# Side-chain requirements of a nanobody at a helical protein surface

A helical surface poses a particular chemical problem: most of its backbone hydrogen bonds are already satisfied, so a binder must find the few available groups while fitting among charged and hydrophobic side chains. The site considered here, formed by helices and adjoining loops, belongs to a polymerase nucleotidyl transferase domain-containing protein from the Terrabacteria group.

Target sequence: MAKIQNMKRDEAIAILTTYHESLKGFGVKSLFIFGSVARNEARLDSDVDLLVEFDKPVGLFTFIRLQRYLESILGCSVDLGTPDSVKSYLQDSVFKDVIRAI

Starting nanobody: QVQLQESGGGLVQAGGSLRLSCAASGRSISDFIMGWYRQAPGKEREFVATIFVGGRINYADSVKGRFTISRDNAKNTVYLQMNSLKPEDTAVYYCAARSPFSPGPYTDQRAYDYWGQGTQVTVSS

In silico complex, binder last:
Amino acid sequence: MAKIQNMKRDEAIAILTTYHESLKGFGVKSLFIFGSVARNEARLDSDVDLLVEFDKPVGLFTFIRLQRYLESILGCSVDLGTPDSVKSYLQDSVFKDVIRAI
Amino acid sequence: QVQLQESGGGLVQAGGSLRLSCAASGRSISDFIMGWYRQAPGKEREFVATIFVGGRINYADSVKGRFTISRDNAKNTVYLQMNSLKPEDTAVYYCAARSPFSPGPYTDQRAYDYWGQGTQVTVSS
Repeated sequence: MAKIQNMKRDEAIAILTTYHESLKGFGVKSLFIFGSVARNEARLDSDVDLLVEFDKPVGLFTFIRLQRYLESILGCSVDLGTPDSVKSYLQDSVFKDVIRAI
Repeated sequence: QVQLQESGGGLVQAGGSLRLSCAASGRSISDFIMGWYRQAPGKEREFVATIFVGGRINYADSVKGRFTISRDNAKNTVYLQMNSLKPEDTAVYYCAARSPFSPGPYTDQRAYDYWGQGTQVTVSS
């Protein structure tokens, strides 16, 4: 909190890149940032919005463990989804600002 | 299993400084969310600071700007630098480690799996 700043896009990418090998251990093929962090508009209480693609389908247990791991490395709440789970009425807004982190 | 041992506590005058160390053994602290808590006589244990796996830090409002948590993965040690100490900072200070997979808010002491024995800090007026 002393010198804590809003989550910046480049900070999030740097952390995710540093932990890339650990993320591959969860079966992560690709990881994308969208939403307020991707636009550099995040506040201190903002979630980091992420979309994940896996090499192979994973179960709910692995998905939840990945979400918690992402929260522990990023130090803030994570909203984790898959590209296929994005509702049709949200697709334009989500994919407009999406950035590949891994 | 991780074992935590605090050191560096003692008696200090108000306005003074003290650095606490938390030496870990058994496993690398780089795999854990690490935190400091404190308990004053007759009070509940309270959150002081957390350092996340990726290096981001969170402080209790009462210590912001005065305390600094840091981590040295090579020495497997977490530090708490305490400046501008007040009598209200008098407490037993505990180091704690939390799995990155544990649920719940990061200030919640119930989510921390491993605790040190504590080190006494006494701030005289």

All structures are computed, and each effect reflects how a structure prediction model scores the interface, not a measurement. Numbering is sequential along each chain and follows no antibody scheme. Each step mutates the working design, the highest-ranked variant so far, and is compared with it.

## The binding loops around target residues 69 to 75

The first step combines Gly54 to Lys in the binder's CDR2 loop with Pro100 to Tyr in CDR3. Gly54 shares a backbone hydrogen bond with target Ile73, and Pro100 rests against target Tyr69. The variant ranks far lower. It has no reliably predicted pose, and the effects of the two mutations cannot be separated here.

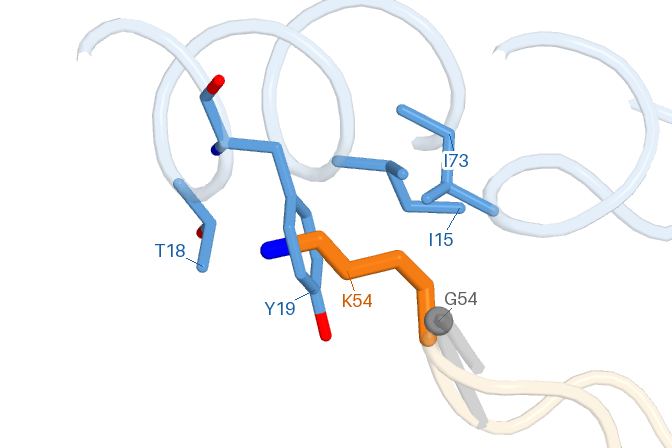
Gly54 to Lys, overlaid on the earlier pose, with the old residue gray, the new side chain orange and target Ile15, Thr18, Tyr19 and Ile73 blue. Each close-up shows one of several predicted models, with close polar atoms joined by dashes; some don't hold up in repeat predictions, and the text doesn't count them.

Arg56 to Tyr replaces a CDR2 residue that forms a salt bridge with target Glu11, hydrogen-bonds to the backbone of Gln5 and Leu74, and lies against Met7 and Ile15. Predicted binding is much weaker, and the model cannot place the binder with confidence. A neutral, rigid ring probably cannot reproduce arginine's polar network.

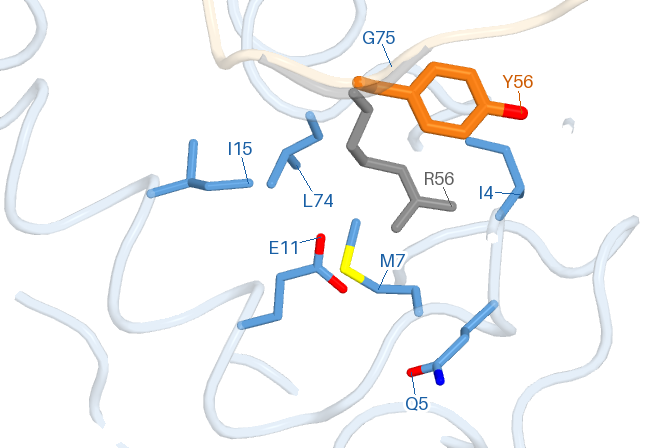
Arg56 to Tyr, overlaid on the earlier pose beside target Gln5, Met7, Glu11 and Leu74.

In CDR1, Ile33 to Val shortens a side chain that touches target Ser72. This variant scores above the start and becomes the working design. Valine keeps the same contact, so the contacts alone do not explain the gain.

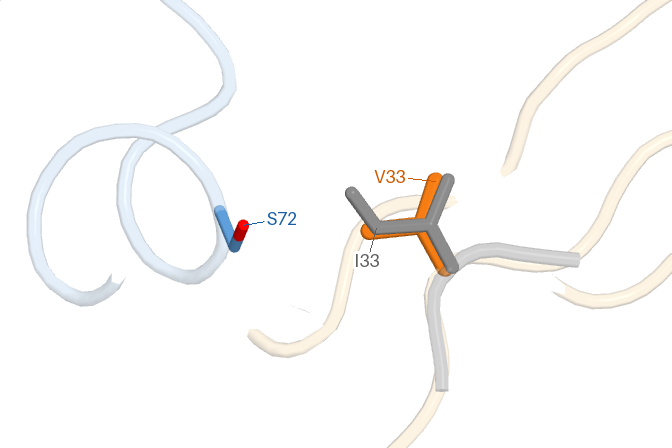
Ile33 to Val beside target Ser72.

## The CDR2 turn

Gly54 to Tyr and Arg56 to Ala together alter the binder's partners for target Ile73 and Glu11. The pair ranks far below the working design, with no dependable pose. Added bulk at 54, lost charge at 56 or both could be responsible.

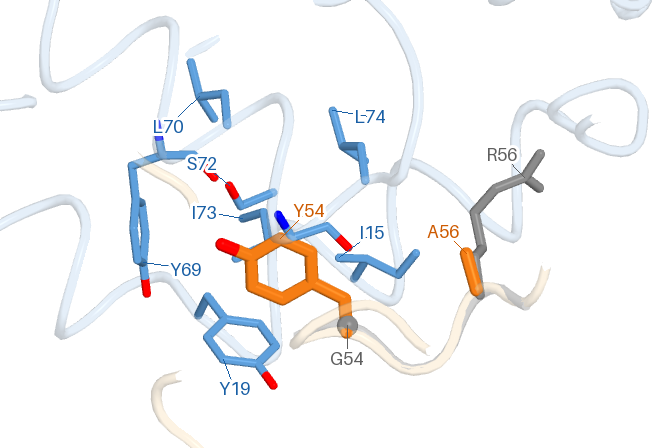
Gly54 to Tyr and Arg56 to Ala, overlaid on the earlier pose near target Ile15, Tyr19, Ile73 and Leu74.

Arg56 to Thr puts a small polar residue in place of the one that reaches target Glu11, Gln5 and Leu74. Predicted binding is far weaker and the placement uncertain. Threonine can donate a hydrogen bond, but it is uncharged and likely too short to span these partners.

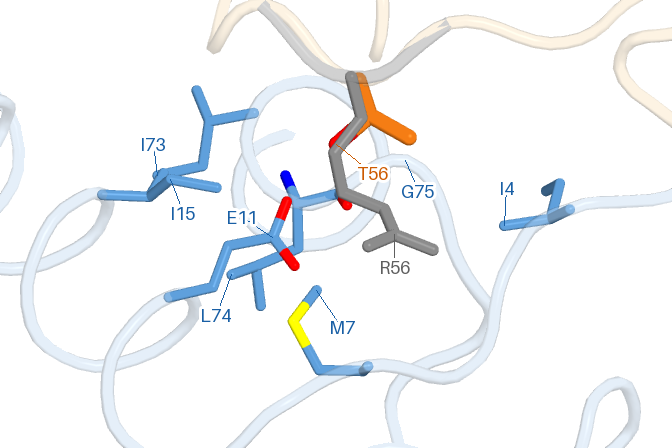
Arg56 to Thr, overlaid on the earlier pose near target Met7, Glu11, Ile15 and Leu74.

The next step makes Gly54 to Lys alone, at the backbone link to target Ile73. It scores far below the working design and yields no trustworthy pose, so this mutation is damaging even without the change at Pro100. The turn may lack room for a side chain, or need a backbone conformation that glycine adopts most easily.

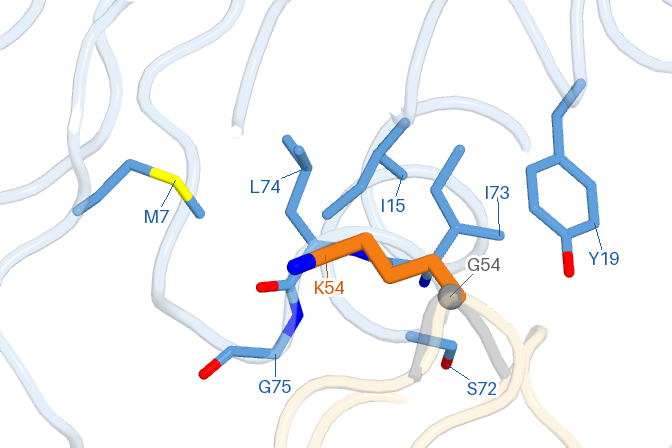
Gly54 to Lys, overlaid on the earlier pose among target Ile15, Tyr19, Ile73 and Leu74.

## CDR3 and its neighbors along the target helix

Phe101 to Met is paired with Tyr106 to Pro, both in CDR3. The Phe101 ring sits against target Phe26, Arg65 and Tyr69, while Tyr106 hydrogen-bonds to the side chain and backbone of target Ser72. The variant ranks lower. Met101 retains only Arg65, and Pro106 touches target Glu71 and Ser72 without those hydrogen bonds. Binder Pro100 loses its contacts, while Pro103 gains a backbone hydrogen bond to target Arg68 and Pro105 settles against the same residue. The loop appears to rearrange, though neither mutation can be singled out.

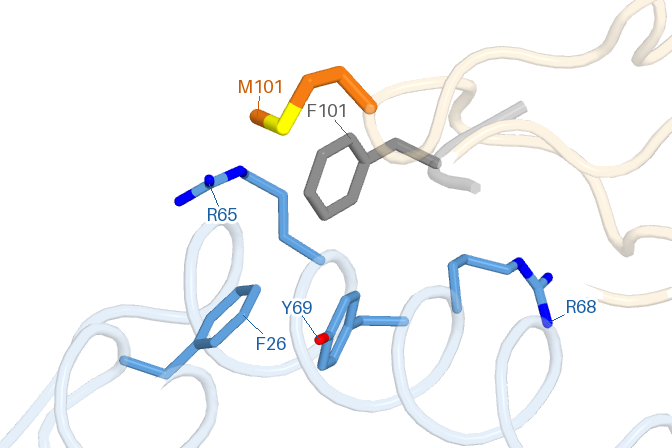
Phe101 to Met with target Phe26, Arg65, Arg68 and Tyr69.

Phe52 to Ile and Phe101 to Leu exchange aromatic rings for aliphatic groups, one at target Gly75 and the other at Phe26, Arg65 and Tyr69. Predicted binding is much weaker, leaving no reliable contacts to read. Hydrophobicity alone seems insufficient at one or both positions.

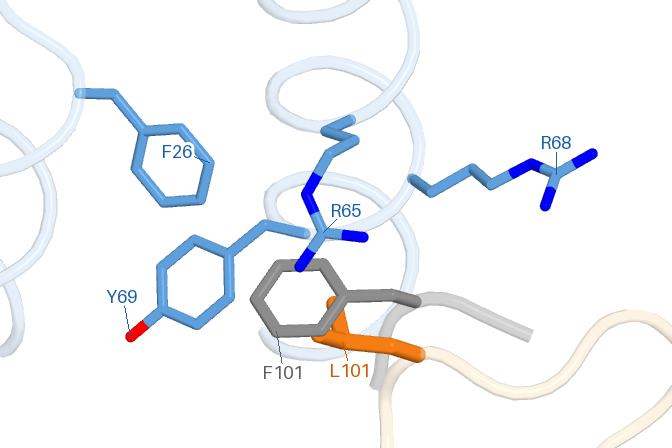
Phe101 to Leu near target Phe26, Arg65, Arg68 and Tyr69.

Pro100 to Val and Phe101 to Asp change adjacent residues that both touch target Tyr69; in the working design, the Pro100 backbone also hydrogen-bonds to target Ser72. The result ranks far lower, and its pose is unresolved. A carboxylate may be costly to bury beside aromatic rings, and removing proline may loosen the loop.

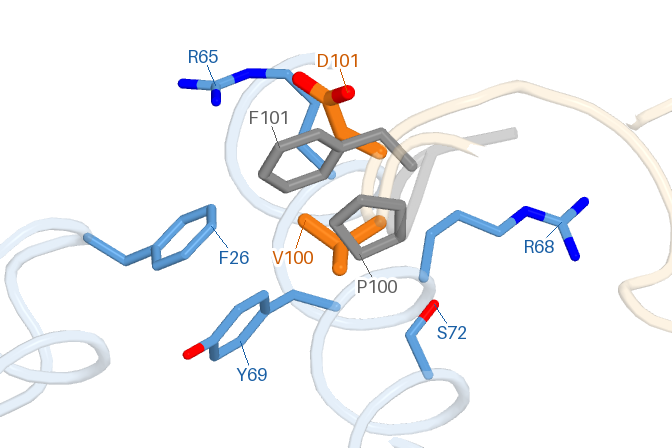
Pro100 to Val and Phe101 to Asp with target Phe26, Arg65, Arg68, Tyr69 and Ser72.

Val33 to Asn introduces an amide where CDR1 meets target Ser72. The variant scores below the working design. The binder adopts a different pose, in which Asn33 has no persistent target contact. Since isoleucine and valine both hold that contact, a branched nonpolar group seems better suited here.

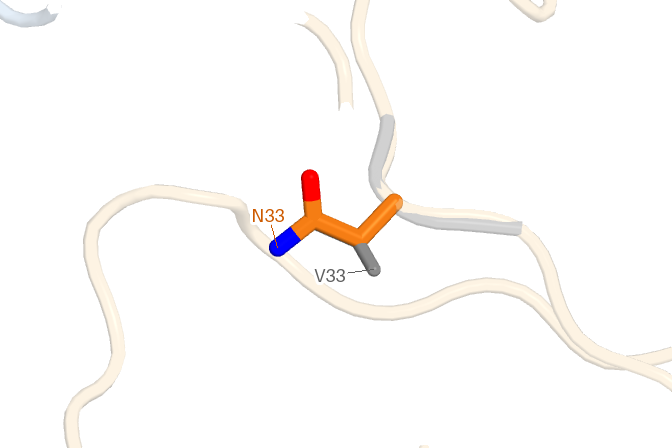
Val33 to Asn, with the old binder overlaid on the new pose and no target residue close enough to draw.

Phe101 to Gln changes only the ring that faces target Phe26, Arg65 and Tyr69. Predicted binding is far weaker, and no convincing pose emerges. This isolates position 101, where a flexible amide probably cannot replace a broad, flat surface against the target's aromatic residues.

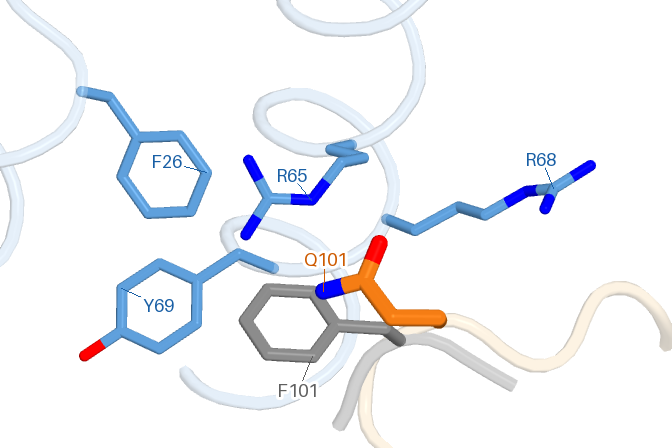
Phe101 to Gln beside target Phe26, Arg65, Arg68 and Tyr69.

## CDR2 and CDR3 around the helix end

Gly54 to Phe with Phe101 to Asp adds a ring at the backbone link to target Ile73 and removes the one lying against Phe26 and Tyr69. The combination scores far below the working design and cannot be positioned reliably. Either mutation might suffice, since both positions are sensitive to single substitutions.

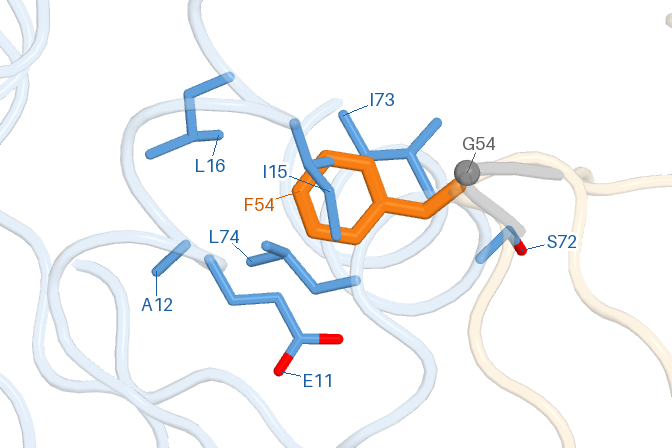
Gly54 to Phe, overlaid on the earlier pose near target Glu11, Ile15, Ile73 and Leu74.

Gly54 to Phe, again opposite target Ile73, next accompanies Tyr106 to Gly, which removes a hydrogen-bonding partner of target Ser72. This variant ranks far lower, with an uncertain pose. Crowding at 54 would fit the earlier steps, so little can be concluded about Tyr106 itself.

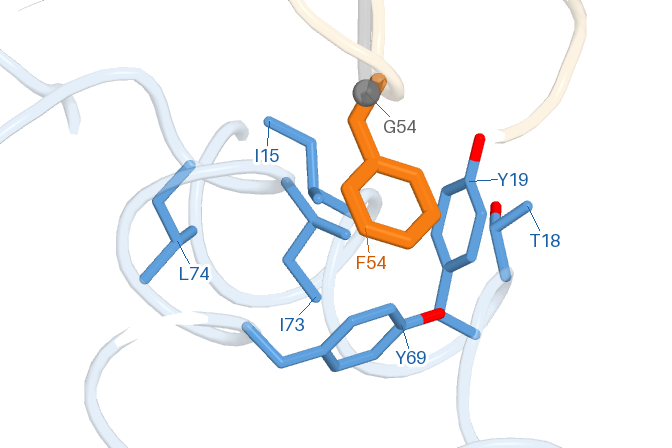
Gly54 to Phe, overlaid on the earlier pose near target Ile15, Thr18, Tyr19 and Ile73.

Arg56 to Ser substitutes a hydroxyl for the group that engages target Glu11 and the backbone of Gln5 and Leu74. Predicted binding is much weaker, and the model finds no dependable arrangement. Like threonine, serine presumably lacks both reach and charge.

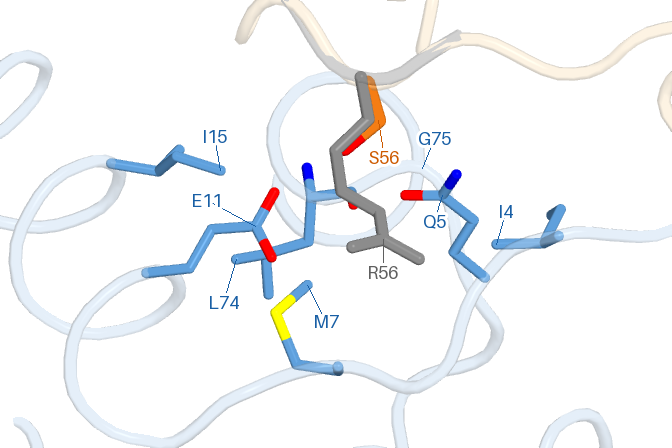
Arg56 to Ser, overlaid on the earlier pose beside target Gln5, Met7, Glu11 and Leu74.

## The target's N-terminal segment and adjoining helices

Phe32 to Tyr and Tyr59 to Pro affect the rim of the interface. Phe32 in CDR1 has no consistent target contact, and Tyr59 in CDR2 only grazes target Ala2 and Lys3. The variant ranks higher, and both mutations join Val33 in the working design. Tyr32 still lacks a regular partner and Pro59 merely brushes target Met1, so the contacts neither explain the gain nor assign it to one mutation.

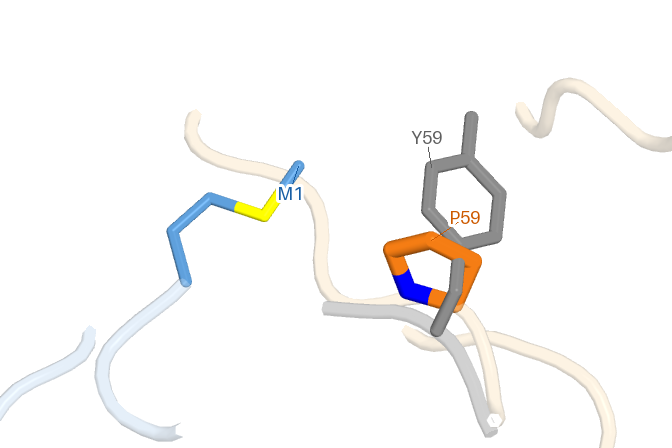
Tyr59 to Pro near target Met1.

Val53 to Ile enlarges a CDR2 residue that nestles against target Tyr19, Ser72 and Ile73, with its backbone hydrogen-bonded to Tyr19 and to the Ser72 backbone. Predicted binding is stronger, and the mutation is carried forward. Ile53 preserves these interactions, while binder Phe52 gains contact with target Ser72 and binder Ile57 with target Lys3. The extra carbon may fill space and seat CDR2 more snugly.

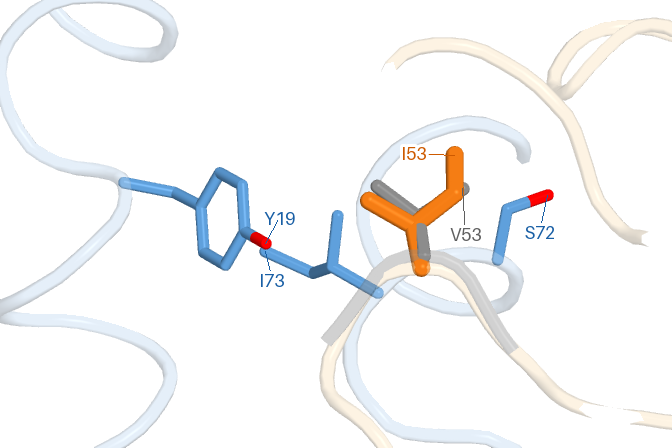
Val53 to Ile with target Tyr19, Ser72 and Ile73.

Arg56 to Ile places a hydrocarbon where arginine pairs with target Glu11, touches Met7 and bonds to the backbone of Gln5 and Leu74. The variant scores below the working design. Ile56 lies against target Glu11, Ile15, Leu74 and Gly75, but the salt bridge and hydrogen bonds are gone, as is the contact of binder Ile57 with Lys3. Nonpolar packing appears to compensate only partly. The loss is milder than with tyrosine, threonine or serine, although the working design has also changed since those steps.

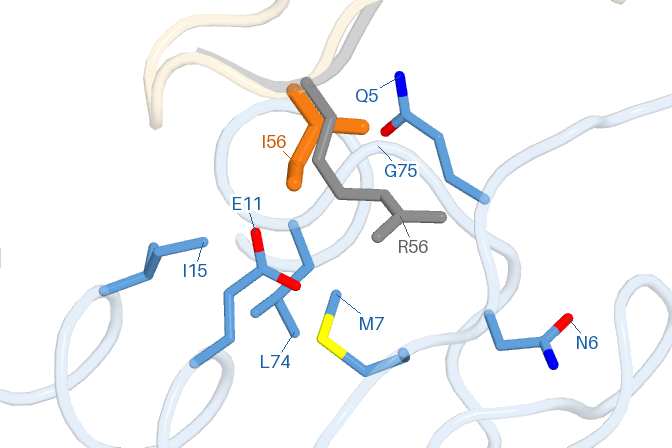
Arg56 to Ile among target Met7, Glu11, Ile15, Leu74 and Gly75.

Arg56 to Ile is then combined with Phe101 to Tyr, changing both the partner of target Glu11 and the ring against Phe26, Arg65 and Tyr69. The pair ranks lower. Ile56 touches target Lys3, Glu11 and Ile15, and binder Ile57 again loses Lys3. Tyr101 keeps the contacts of phenylalanine, including the backbone hydrogen bond to target Arg68. Losing arginine plausibly accounts for the decline, so tyrosine may be tolerated, but it is not tested alone.

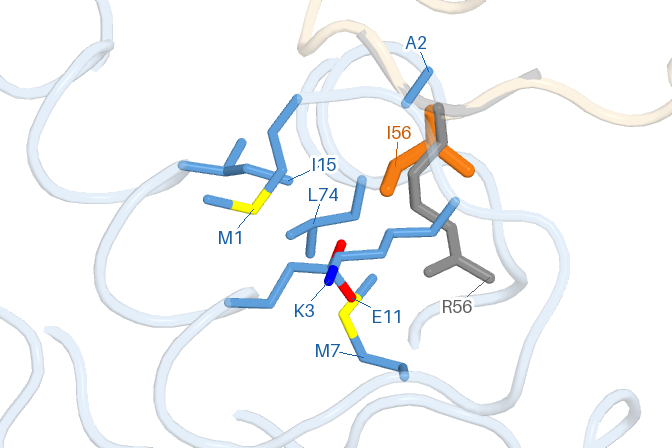
Arg56 to Ile near target Lys3, Met7, Glu11 and Ile15.

## The interface as a whole

The best design carries Phe32 to Tyr, Ile33 to Val, Val53 to Ile and Tyr59 to Pro. It ranks far higher than the start, and its interface is predicted with confidence.

Final sequence: QVQLQESGGGLVQAGGSLRLSCAASGRSISDYVMGWYRQAPGKEREFVATIFIGGRINPADSVKGRFTISRDNAKNTVYLQMNSLKPEDTAVYYCAARSPFSPGPYTDQRAYDYWGQGTQVTVSS

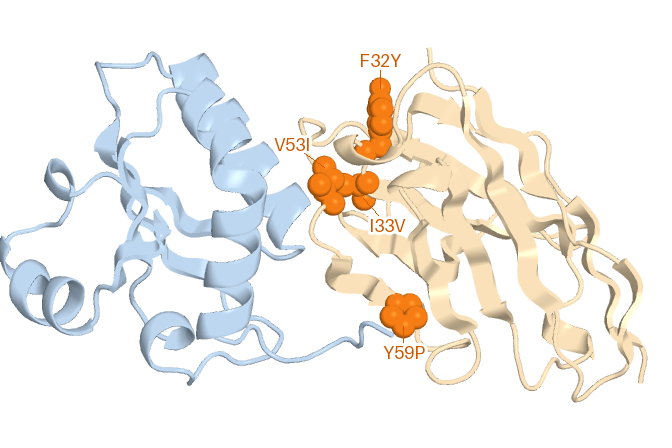
The final complex, with the target pale blue, the binder pale orange and side chains that differ from the start as orange spheres.

The predictions favor a binder anchored through positions 54, 56 and 101. Glycine suits 54, where the backbone bonds to target Ile73. Arginine suits 56, reaching target Glu11 and the backbone of Gln5 and Leu74. An aromatic ring suits 101, against target Phe26, Arg65 and Tyr69, with phenylalanine the best supported.

Around these anchors, branched nonpolar side chains tune the modelled fit: isoleucine ranks above valine at 53, and valine above isoleucine at 33. Tyr32 and Pro59 are supported only as a pair. Phe52, Pro100 and Tyr106 all contact the target and are reasonable to keep, though none is varied alone. The predictions disfavor bulk at 54, the neutral replacements tried at 56, a polar nonaromatic side chain at 101 and an amide at 33.